Side-chain changes in a minibinder against a Pseudonocardiaceae acyl-CoA thioesterase

Target, the acyl-CoA thioesterase: MTQMQDPARVRIRRRVEWAQTDAAGHHHWTAVLHWAEQAETVLHERLGIADVTFGREPRVNATVDFTERLYFREAVDVDFAVEHVGTTSARYAFTVTRDGVTAARGTLSTVLVDPGTGRPSPWPEELRTALTAGGEQEPG

Starting binder, 80 residues: GLEGMTPKEKKRYLRISAQFDKKLAEFNRKSAENKVFAQMLDESDAATTPEDNKVAKRFLENQARMEELFQEMEELFAMM

The two are predicted to dock like this:
């Protein structure tokens, strides 16, 4: 059971640097996932937990749903927030907006692993508290 | 769309796009499996049983494959 007082969250701002939208509309899945992973990194740095989590959170699940095209040089905001903290897992929700219009949204789920054994390990209490009560963090 | 391409360019684009789509489908399948594995491990107390060890092993194998697929998809997208 997750009791979150003020889930940790961050906004980052990025520019569409490489996404010439392809001619057939296949696009951006990898770019949006990269931005979501960057937002996670910024969040963990702001929370002061990155030294523990860096290299220990293999990706379990990622979803991306697109609603608008993004074009080269457009600026986007990525809002990234903790949605759930399990025993060993964390799930984050994110939204990518351009000028207030949602262009993509999705989730990123991770599992904390022990670097020596590679096995999933429970969140230390201090890290769990940072994720569930850290609230809004400085933008990146 | 494709309307600005020569027939040769369209053929190449569609071939690369099909390869990308196949890798994305595998990535999504592995991702769905790992969502289930993570839930099983979250429900386990301390992940100490032989069954939990097998689940953890499959989870890590899928994660490694997903990272490979992600890299391959980035390479394919760059070719489009």
């Amino acid at each position: 059971m997750t009791q979150m007082q003020d889930p940790a969250r961050v906004r980052i701002r990025r520019r569409v640097e490489w996404a010439q939208t392809d001619a057939a509309g296949h696009h951006h899945w990898t770019a949006v996932l990269h931005w979501a992973e960057q937002a996670e990194t910024v969040l963990h740095e702001r929370l002061g937990i990155a030294d523990v989590t860096f290299g220990r959170e293999p990706r379990v699940n990622a979803t991306v749903d697109f609603t608008e095209r993004l074009y080269f040089r457009e600026a986007v905001d990525v809002d990234f927030a903790v949605e759930h903290v399990g025993t060993t897992s964390a799930r984050y929700a994110f939204t990518v907006t351009r000028d207030g219009v949602t262009a993509a949204r999705g989730t990123l789920s991770t599992v904390l692993v022990d670097p020596g054994t590679g096995r999933p390990s429970p969140w230390p209490e201090e890290l769990r508290t940072a994720l569930t009560a850290g609230g809004e963090q400085e933008p990146g | 769309g494709l309307e600005g391409m020569t027939p040769k360019e369209k053929k190449r684009y569609l071939r690369i796009s099909a390869q990308f789509d196949k890798k994305l489908a595998e990535f999504n399948r592995k991702s769905a499996e790992n969502k289930v594995f993570a839930q099983m491990l979250d429900e386990s107390d301390a992940a100490t049983t032989p069954e939990d060890n097998k689940v953890a092993k499959r989870f890590l194998e899928n994660q490694a494959r997903m990272e490979e697929l992600f890299q391959e998809m980035e390479e394919l997208f760059a070719m489009m």

The binder lays two helices across a site with three parts. One is a helical patch around the target's His26, Trp29, Thr30 and His34. Another is a strand surface carrying its Val60, Asn61 and Val111. The third is a rim, mostly loops, running from its Gly86 to Ser89 and from Gly118 to Pro122. All structures and binding effects here are computed estimates, which only experiments could confirm. Each step changes binder residues in the running best, initially the starting design.

The first step examines valine in place of Phe77, a residue of the second helix that rests against the target's Trp18 and His27. Predicted binding is enhanced by it. The valine keeps the target's His27 and trades Trp18 for His26, while a few contacts shift elsewhere. A compact nonpolar group may fit beside these histidines more easily than a ring does. The change is carried forward.

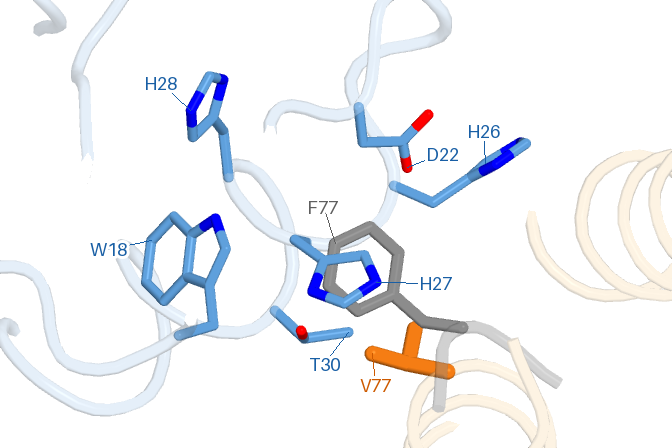
Valine in place of Phe77 near the target's Trp18, His26 and His27, with the old side chain gray, the new one orange and target residues blue. Each close-up shows one of several predicted models, with close polar atoms joined by dashes; some don't hold up in repeat predictions, and the text doesn't count them.

Next come isoleucine in place of Asp42, alanine in place of Glu67 and glutamate in place of Val77. Asp42 hydrogen-bonds to the target's Thr87, Thr88 and Ser89, Glu67 forms a salt bridge with its Arg59, and Val77 touches its His26 and His27. The modelled interaction loses a great deal of strength against the running best. No reliable bound arrangement emerges. Losing the aspartate's hydrogen bonds is a plausible cause, but so is breaking the salt bridge or putting a charge at position 77.

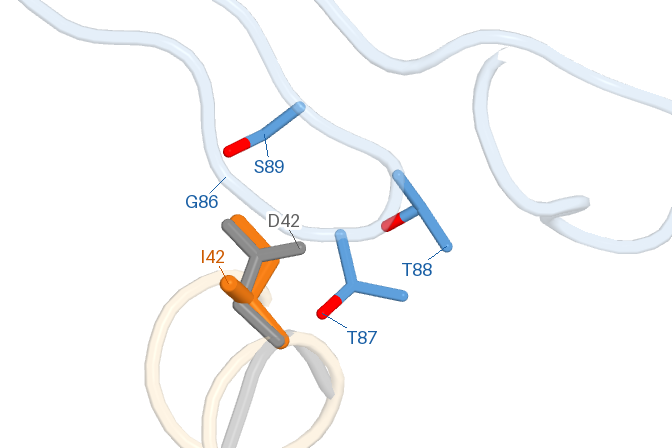
Isoleucine in place of Asp42, laid onto the earlier design's pose beside the target's Gly86 to Ser89.

Leucine in place of Phe59 alters a residue lying against the target's Val60, Val111 and Pro120. Scored against the target, this variant shows a large gain in predicted affinity. Leucine keeps both valines and lets go of the proline, and the binder's Asn34 gains a hydrogen bond to the backbone of target Val60. The smaller side chain probably lets the helices settle better onto the strands. This becomes the running best.

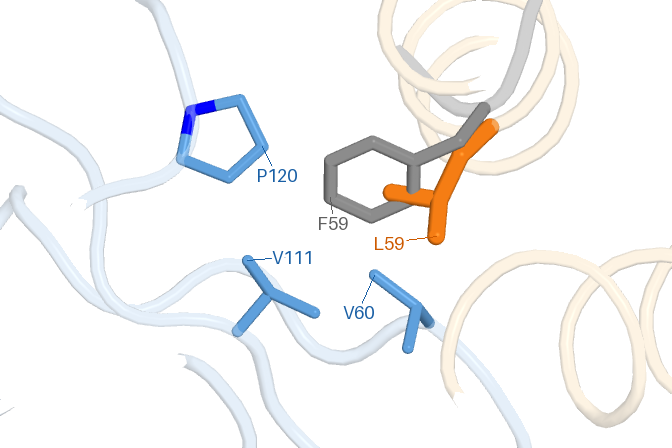
Leucine in place of Phe59, with the target's Val60, Val111 and Pro120.

The following step combines glycine in place of Asp45, alanine in place of Gln63 and lysine in place of Glu74. Asp45 has no lasting target contact, Gln63 leans on the target's Pro58 and Val60, and Glu74 grazes its Thr30 and His34. The likely effect is that modelled binding gets stronger. Ala63 keeps target Val60, while Gly45 and Lys74 only brush target Thr87 and His34, respectively. The binder's Ala46 now meets target Pro122, and its Met66 meets target Asn61. On the other hand, its Tyr13 and Ser17 lose hydrogen bonds, and its Glu67 comes near the like charge of target Glu37. The binder may be reseating slightly, though no single change can take the credit. All three are kept.

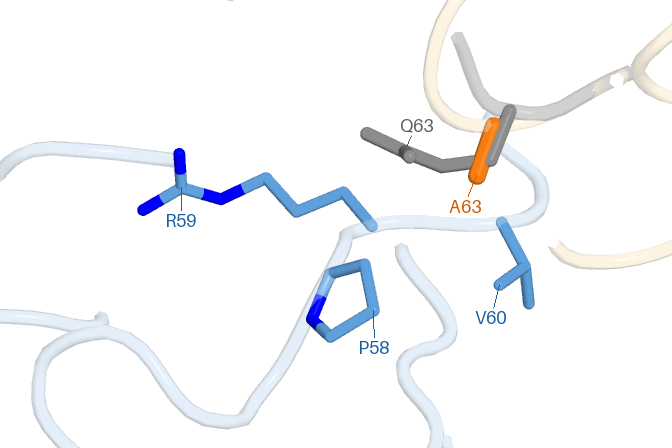
Alanine in place of Gln63, with the target's Pro58, Arg59 and Val60.

Here valine is examined in place of Asp52, a second-helix residue with no persistent partner on the target. Predicted binding is essentially unaffected. Valine finds no partner either, which probably explains why removing the charge matters so little. Asp52 stays.

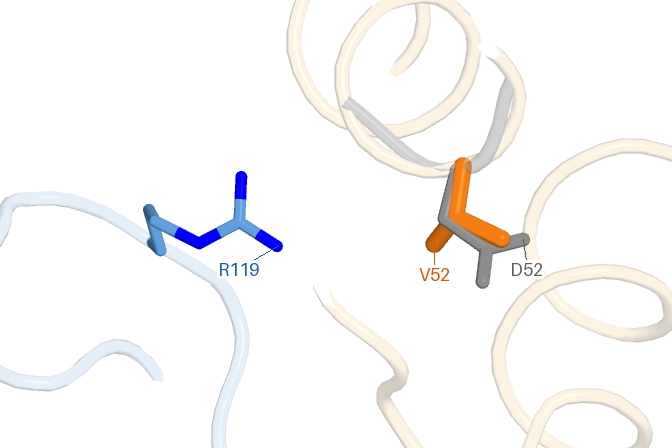
Valine in place of Asp52, with the target's Arg119.

Another step puts tyrosine in place of Phe27, arginine in place of Asp42 and isoleucine in place of Ala63. Phe27 sits against the target's Trp29 and Ala62, Asp42 bonds to its Thr87 to Ser89 stretch, and Ala63 touches its Val60. This variant's computed interaction is far weaker than that of the running best. Tyr27 holds only target Trp29, Ile63 spreads over target Pro58, Arg59 and Val60, and Arg42 scarcely reaches target Ser89. Packing on the target's Thr30, Pro120 and Pro122 also thins. A long, positive arginine seems unable to replace a short carboxylate that accepts hydrogen bonds from backbone and hydroxyl groups, although the other changes may contribute. None is kept.

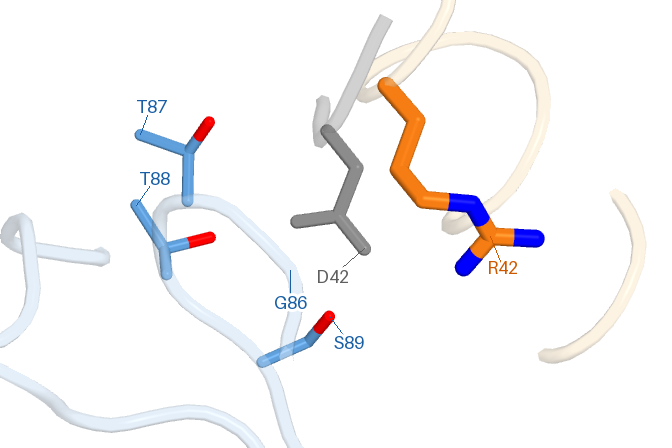
Arginine in place of Asp42, with the target's Gly86, Thr87, Thr88 and Ser89.

Glycine in place of Ala32 removes a first-helix methyl group from a residue that just skims the target's Asn61. Assessed against the target, the variant shows no real change in predicted affinity. Glycine skims the same residue, so the methyl appears to add little. The running best stands.

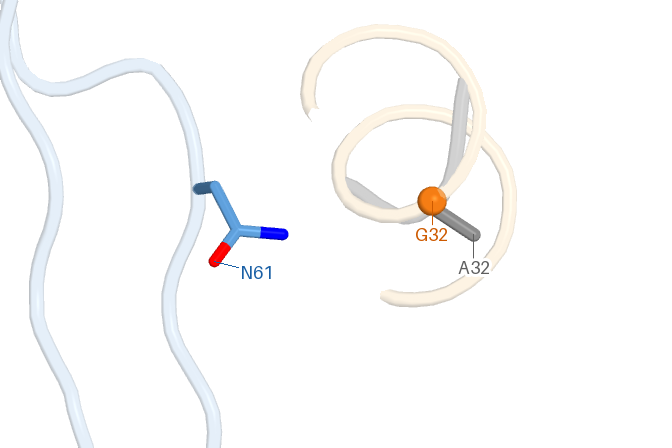
Glycine in place of Ala32, with the target's Asn61.

Tryptophan in place of Ala63 brings a large ring to a spot where alanine touches the target's Val60. Binding is expected to get neither stronger nor weaker. The ring lies on the target's Pro58 and Arg59 instead, while the binder's Phe27, Met66 and Phe70 lose touch with target Ala62, Asn61 and His34, respectively. Gains and losses may cancel, and alanine is retained.

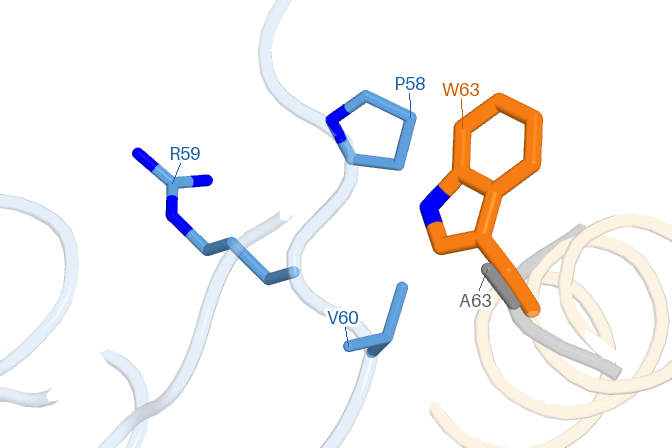
Tryptophan in place of Ala63, with the target's Pro58, Arg59 and Val60.

Now isoleucine in place of Phe27, methionine in place of Asn34 and phenylalanine in place of Leu59 are examined together. Phe27 contacts the target's Trp29 and Ala62, Asn34 hydrogen-bonds to the backbone of its Val60, and Leu59 covers its Val60 and Val111. Predicted binding is sharply diminished, and the variant is dropped. It cannot be placed on the target with confidence, so its contacts are unknown. Phenylalanine at 59 has already fared much worse than leucine, and methionine's side chain cannot reproduce the asparagine's hydrogen bond. Either could contribute, as could losing the ring at 27.

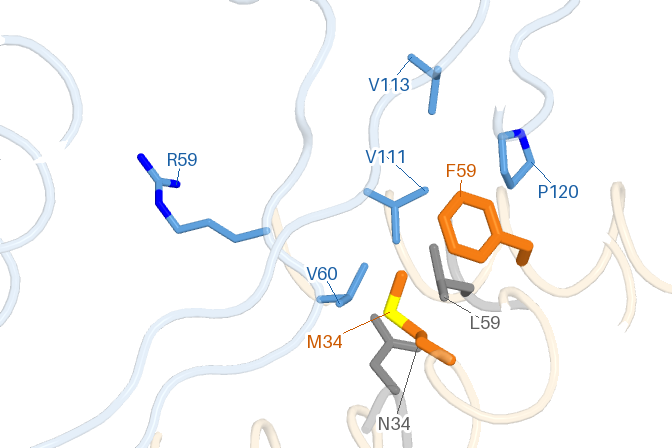
Phenylalanine in place of Leu59 and methionine in place of Asn34, with the target's Val60, Val111 and Pro120.

In the loop between the binder's helices, glycine goes in place of Ala46, which rests on the target's Pro122. The modelled interaction keeps about the strength of the running best. Glycine leaves the proline and lightly touches target Thr87, suggesting that the proline contact is dispensable. The change is not adopted.

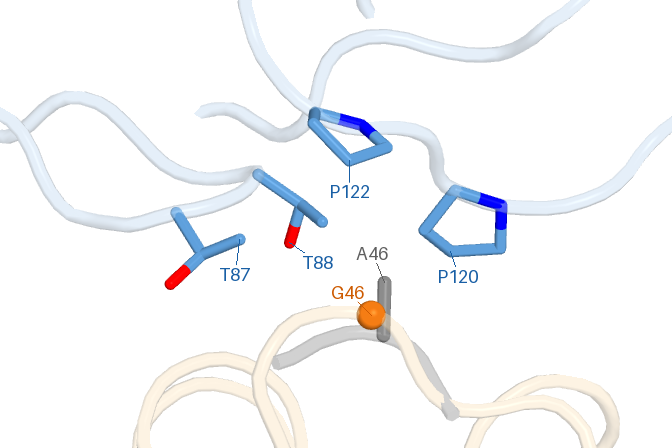
Glycine in place of Ala46, with the target's Thr87 and Pro122.

Methionine in place of Gly1 adds a side chain at the binder's N-terminus, which has only glancing contact with the target's Thr21 and Ala23. Scored against the target, it leaves predicted affinity about where it was. Methionine settles against target Ala23, but a chain end may be too mobile to profit from this. Gly1 remains.

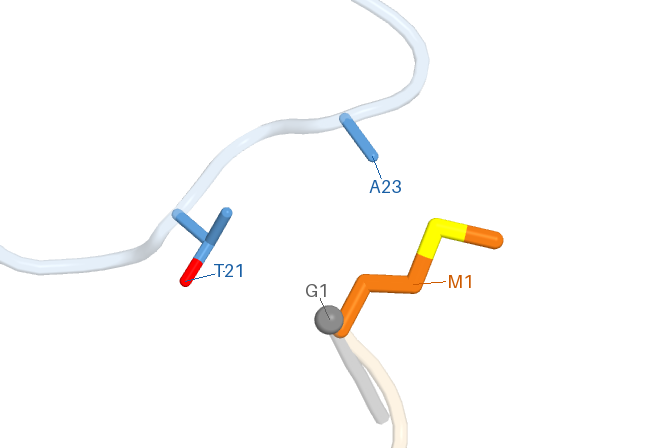
Methionine in place of Gly1, with the target's Thr21 and Ala23.

Glutamate in place of Ala63 introduces a charge where alanine meets the target's Val60. The expected effect is binding that is neither stronger nor weaker. Glutamate touches both Pro58 and Val60 of the target, while the binder's Met66 parts from target Asn61. As with tryptophan, the position seems open enough to take a larger group without net benefit. The running best is unchanged.

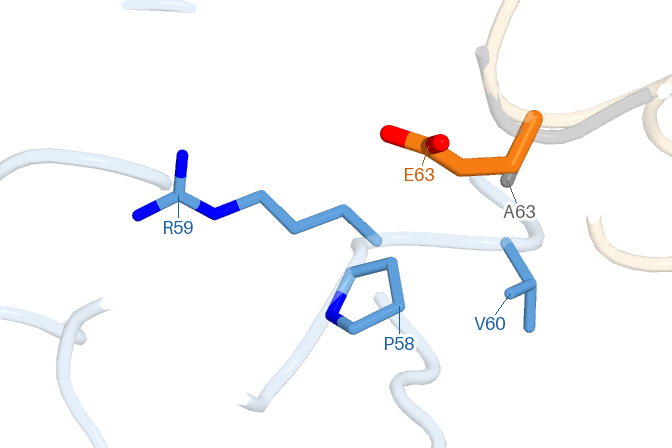
Glutamate in place of Ala63, with the target's Pro58, Arg59 and Val60.

This step examines tyrosine in place of Asp21, isoleucine in place of Asn34 and asparagine in place of Gly45. Asp21 hydrogen-bonds to the target's His26, Asn34 bonds to its Val60 backbone, and Gly45 brushes its Thr87. Computed binding is greatly diminished, with no dependable model of the complex, and the changes are discarded. Isoleucine has no side-chain donor or acceptor to offer the target's backbone. Both variants lacking Asn34 fare badly, which points to that residue, but neither tests it alone.

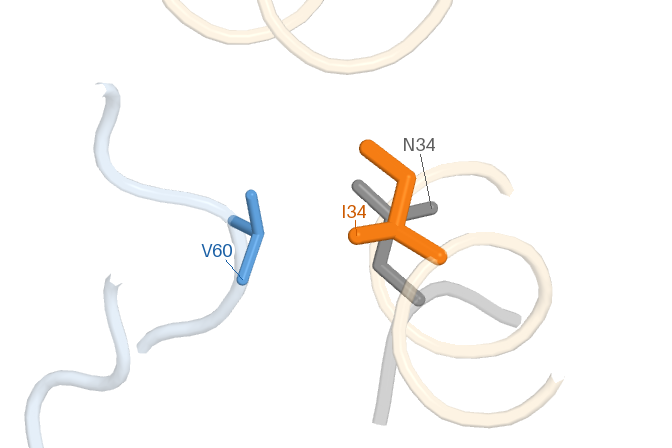
Isoleucine in place of Asn34, with the target's Val60.

Then come threonine in place of Ser17, asparagine in place of Asp52 and alanine in place of Leu60. Ser17 grazes the target's Ala24 and His26, Asp52 has no regular partner, and Leu60 loosely borders the target's Pro58, Val111, Val113, Gly118 and Pro120. The predicted interaction roughly matches the running best in strength. Thr17 rests on target His26, while Asn52 and Ala60 make no lasting contact. The binder's Lys74 takes over from its Phe20 on target Thr30, and its Ala46 leaves target Pro122. These look like minor exchanges at the margins, and the variant is not carried forward.

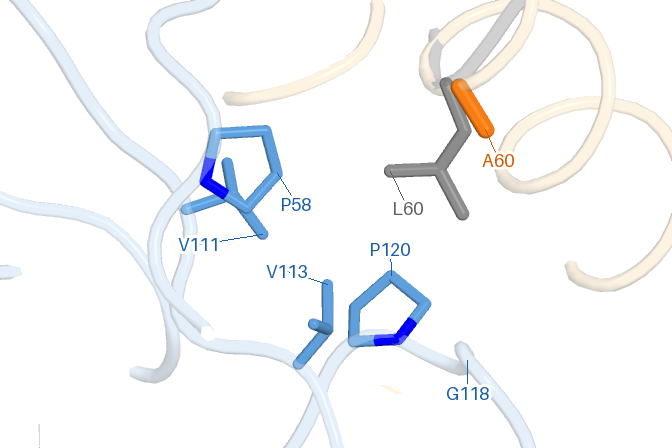
Alanine in place of Leu60, with the target's Pro58, Val111, Val113, Gly118 and Pro120.

Phenylalanine in place of Leu60 enlarges the residue bordering that same, largely nonpolar, target patch. Judged against the target, the variant shows no appreciable change in computed affinity. The ring does sit snugly on the target's Pro58, Val111, Val113 and Pro120, so the contacts do not explain the flat result. Leucine stays.

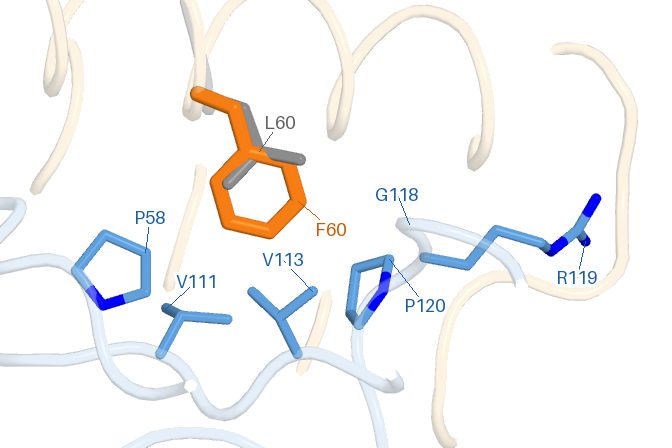
Phenylalanine in place of Leu60, with the target's Pro58, Val111, Val113 and Pro120.

Glutamine in place of Met80 changes the binder's C-terminal residue, which lies against the target's His26. The likely effect is that modelled binding gets neither stronger nor weaker. Glutamine hydrogen-bonds to that histidine, and the binder's Lys74 reaches target Thr30. A polar contact apparently substitutes for a nonpolar one of similar worth. Met80 is retained.

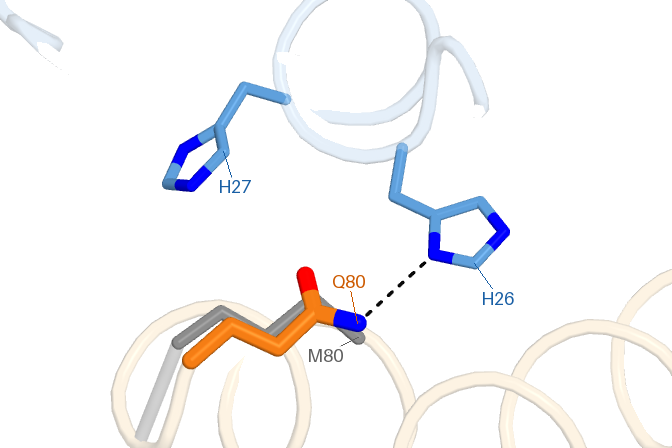
Glutamine in place of Met80, with the target's His26 and His27.

The best design overall is the one from the fourth step. It has glycine in place of Asp45, leucine in place of Phe59, alanine in place of Gln63, lysine in place of Glu74 and valine in place of Phe77. Its interface is modelled with confidence, and it is predicted to bind far better than the start.

Its sequence: GLEGMTPKEKKRYLRISAQFDKKLAEFNRKSAENKVFAQMLDESGAATTPEDNKVAKRLLENAARMEELFQEMKELVAMM

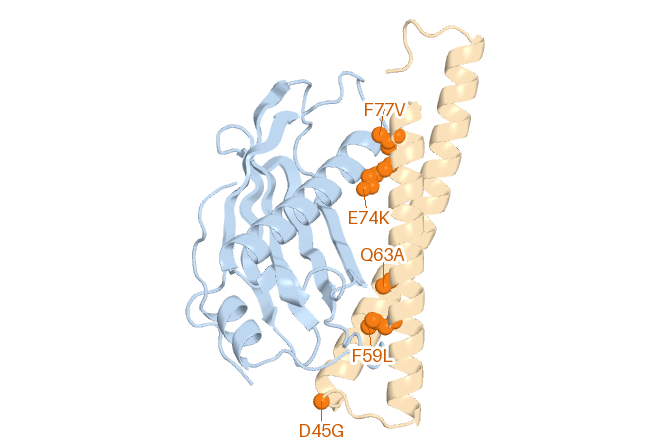
The whole final complex, with the target pale blue, the binder pale orange and the side chains that differ from the start as orange spheres.

For this target, the predictions favor moderately sized aliphatic side chains at two binder positions: leucine at 59, on the target's Val60 and Val111, and valine at 77, beside its His26 and His27. Each beats phenylalanine as a single change, leucine by a wide margin. They also appear to favor short polar groups that reach the target's backbone, namely Asp42 at its Thr87 to Ser89 stretch and Asn34 at its Val60, though that evidence comes from combined changes. In the best model, the binder's Leu24, Phe27, Phe70 and Met73 surround target Trp29 with nonpolar groups, while its Asp21 and Ser31 hydrogen-bond to target His26 and Asn61, respectively. None of these is tested alone.

Binder positions 1, 32, 46, 52, 60, 63 and 80 tolerate the single changes tried, and extra contact there brings no predicted gain. The predictions argue against phenylalanine at 59 or 77 and, less certainly, against nonpolar or positive replacements for Asp42 and nonpolar replacements for Asn34.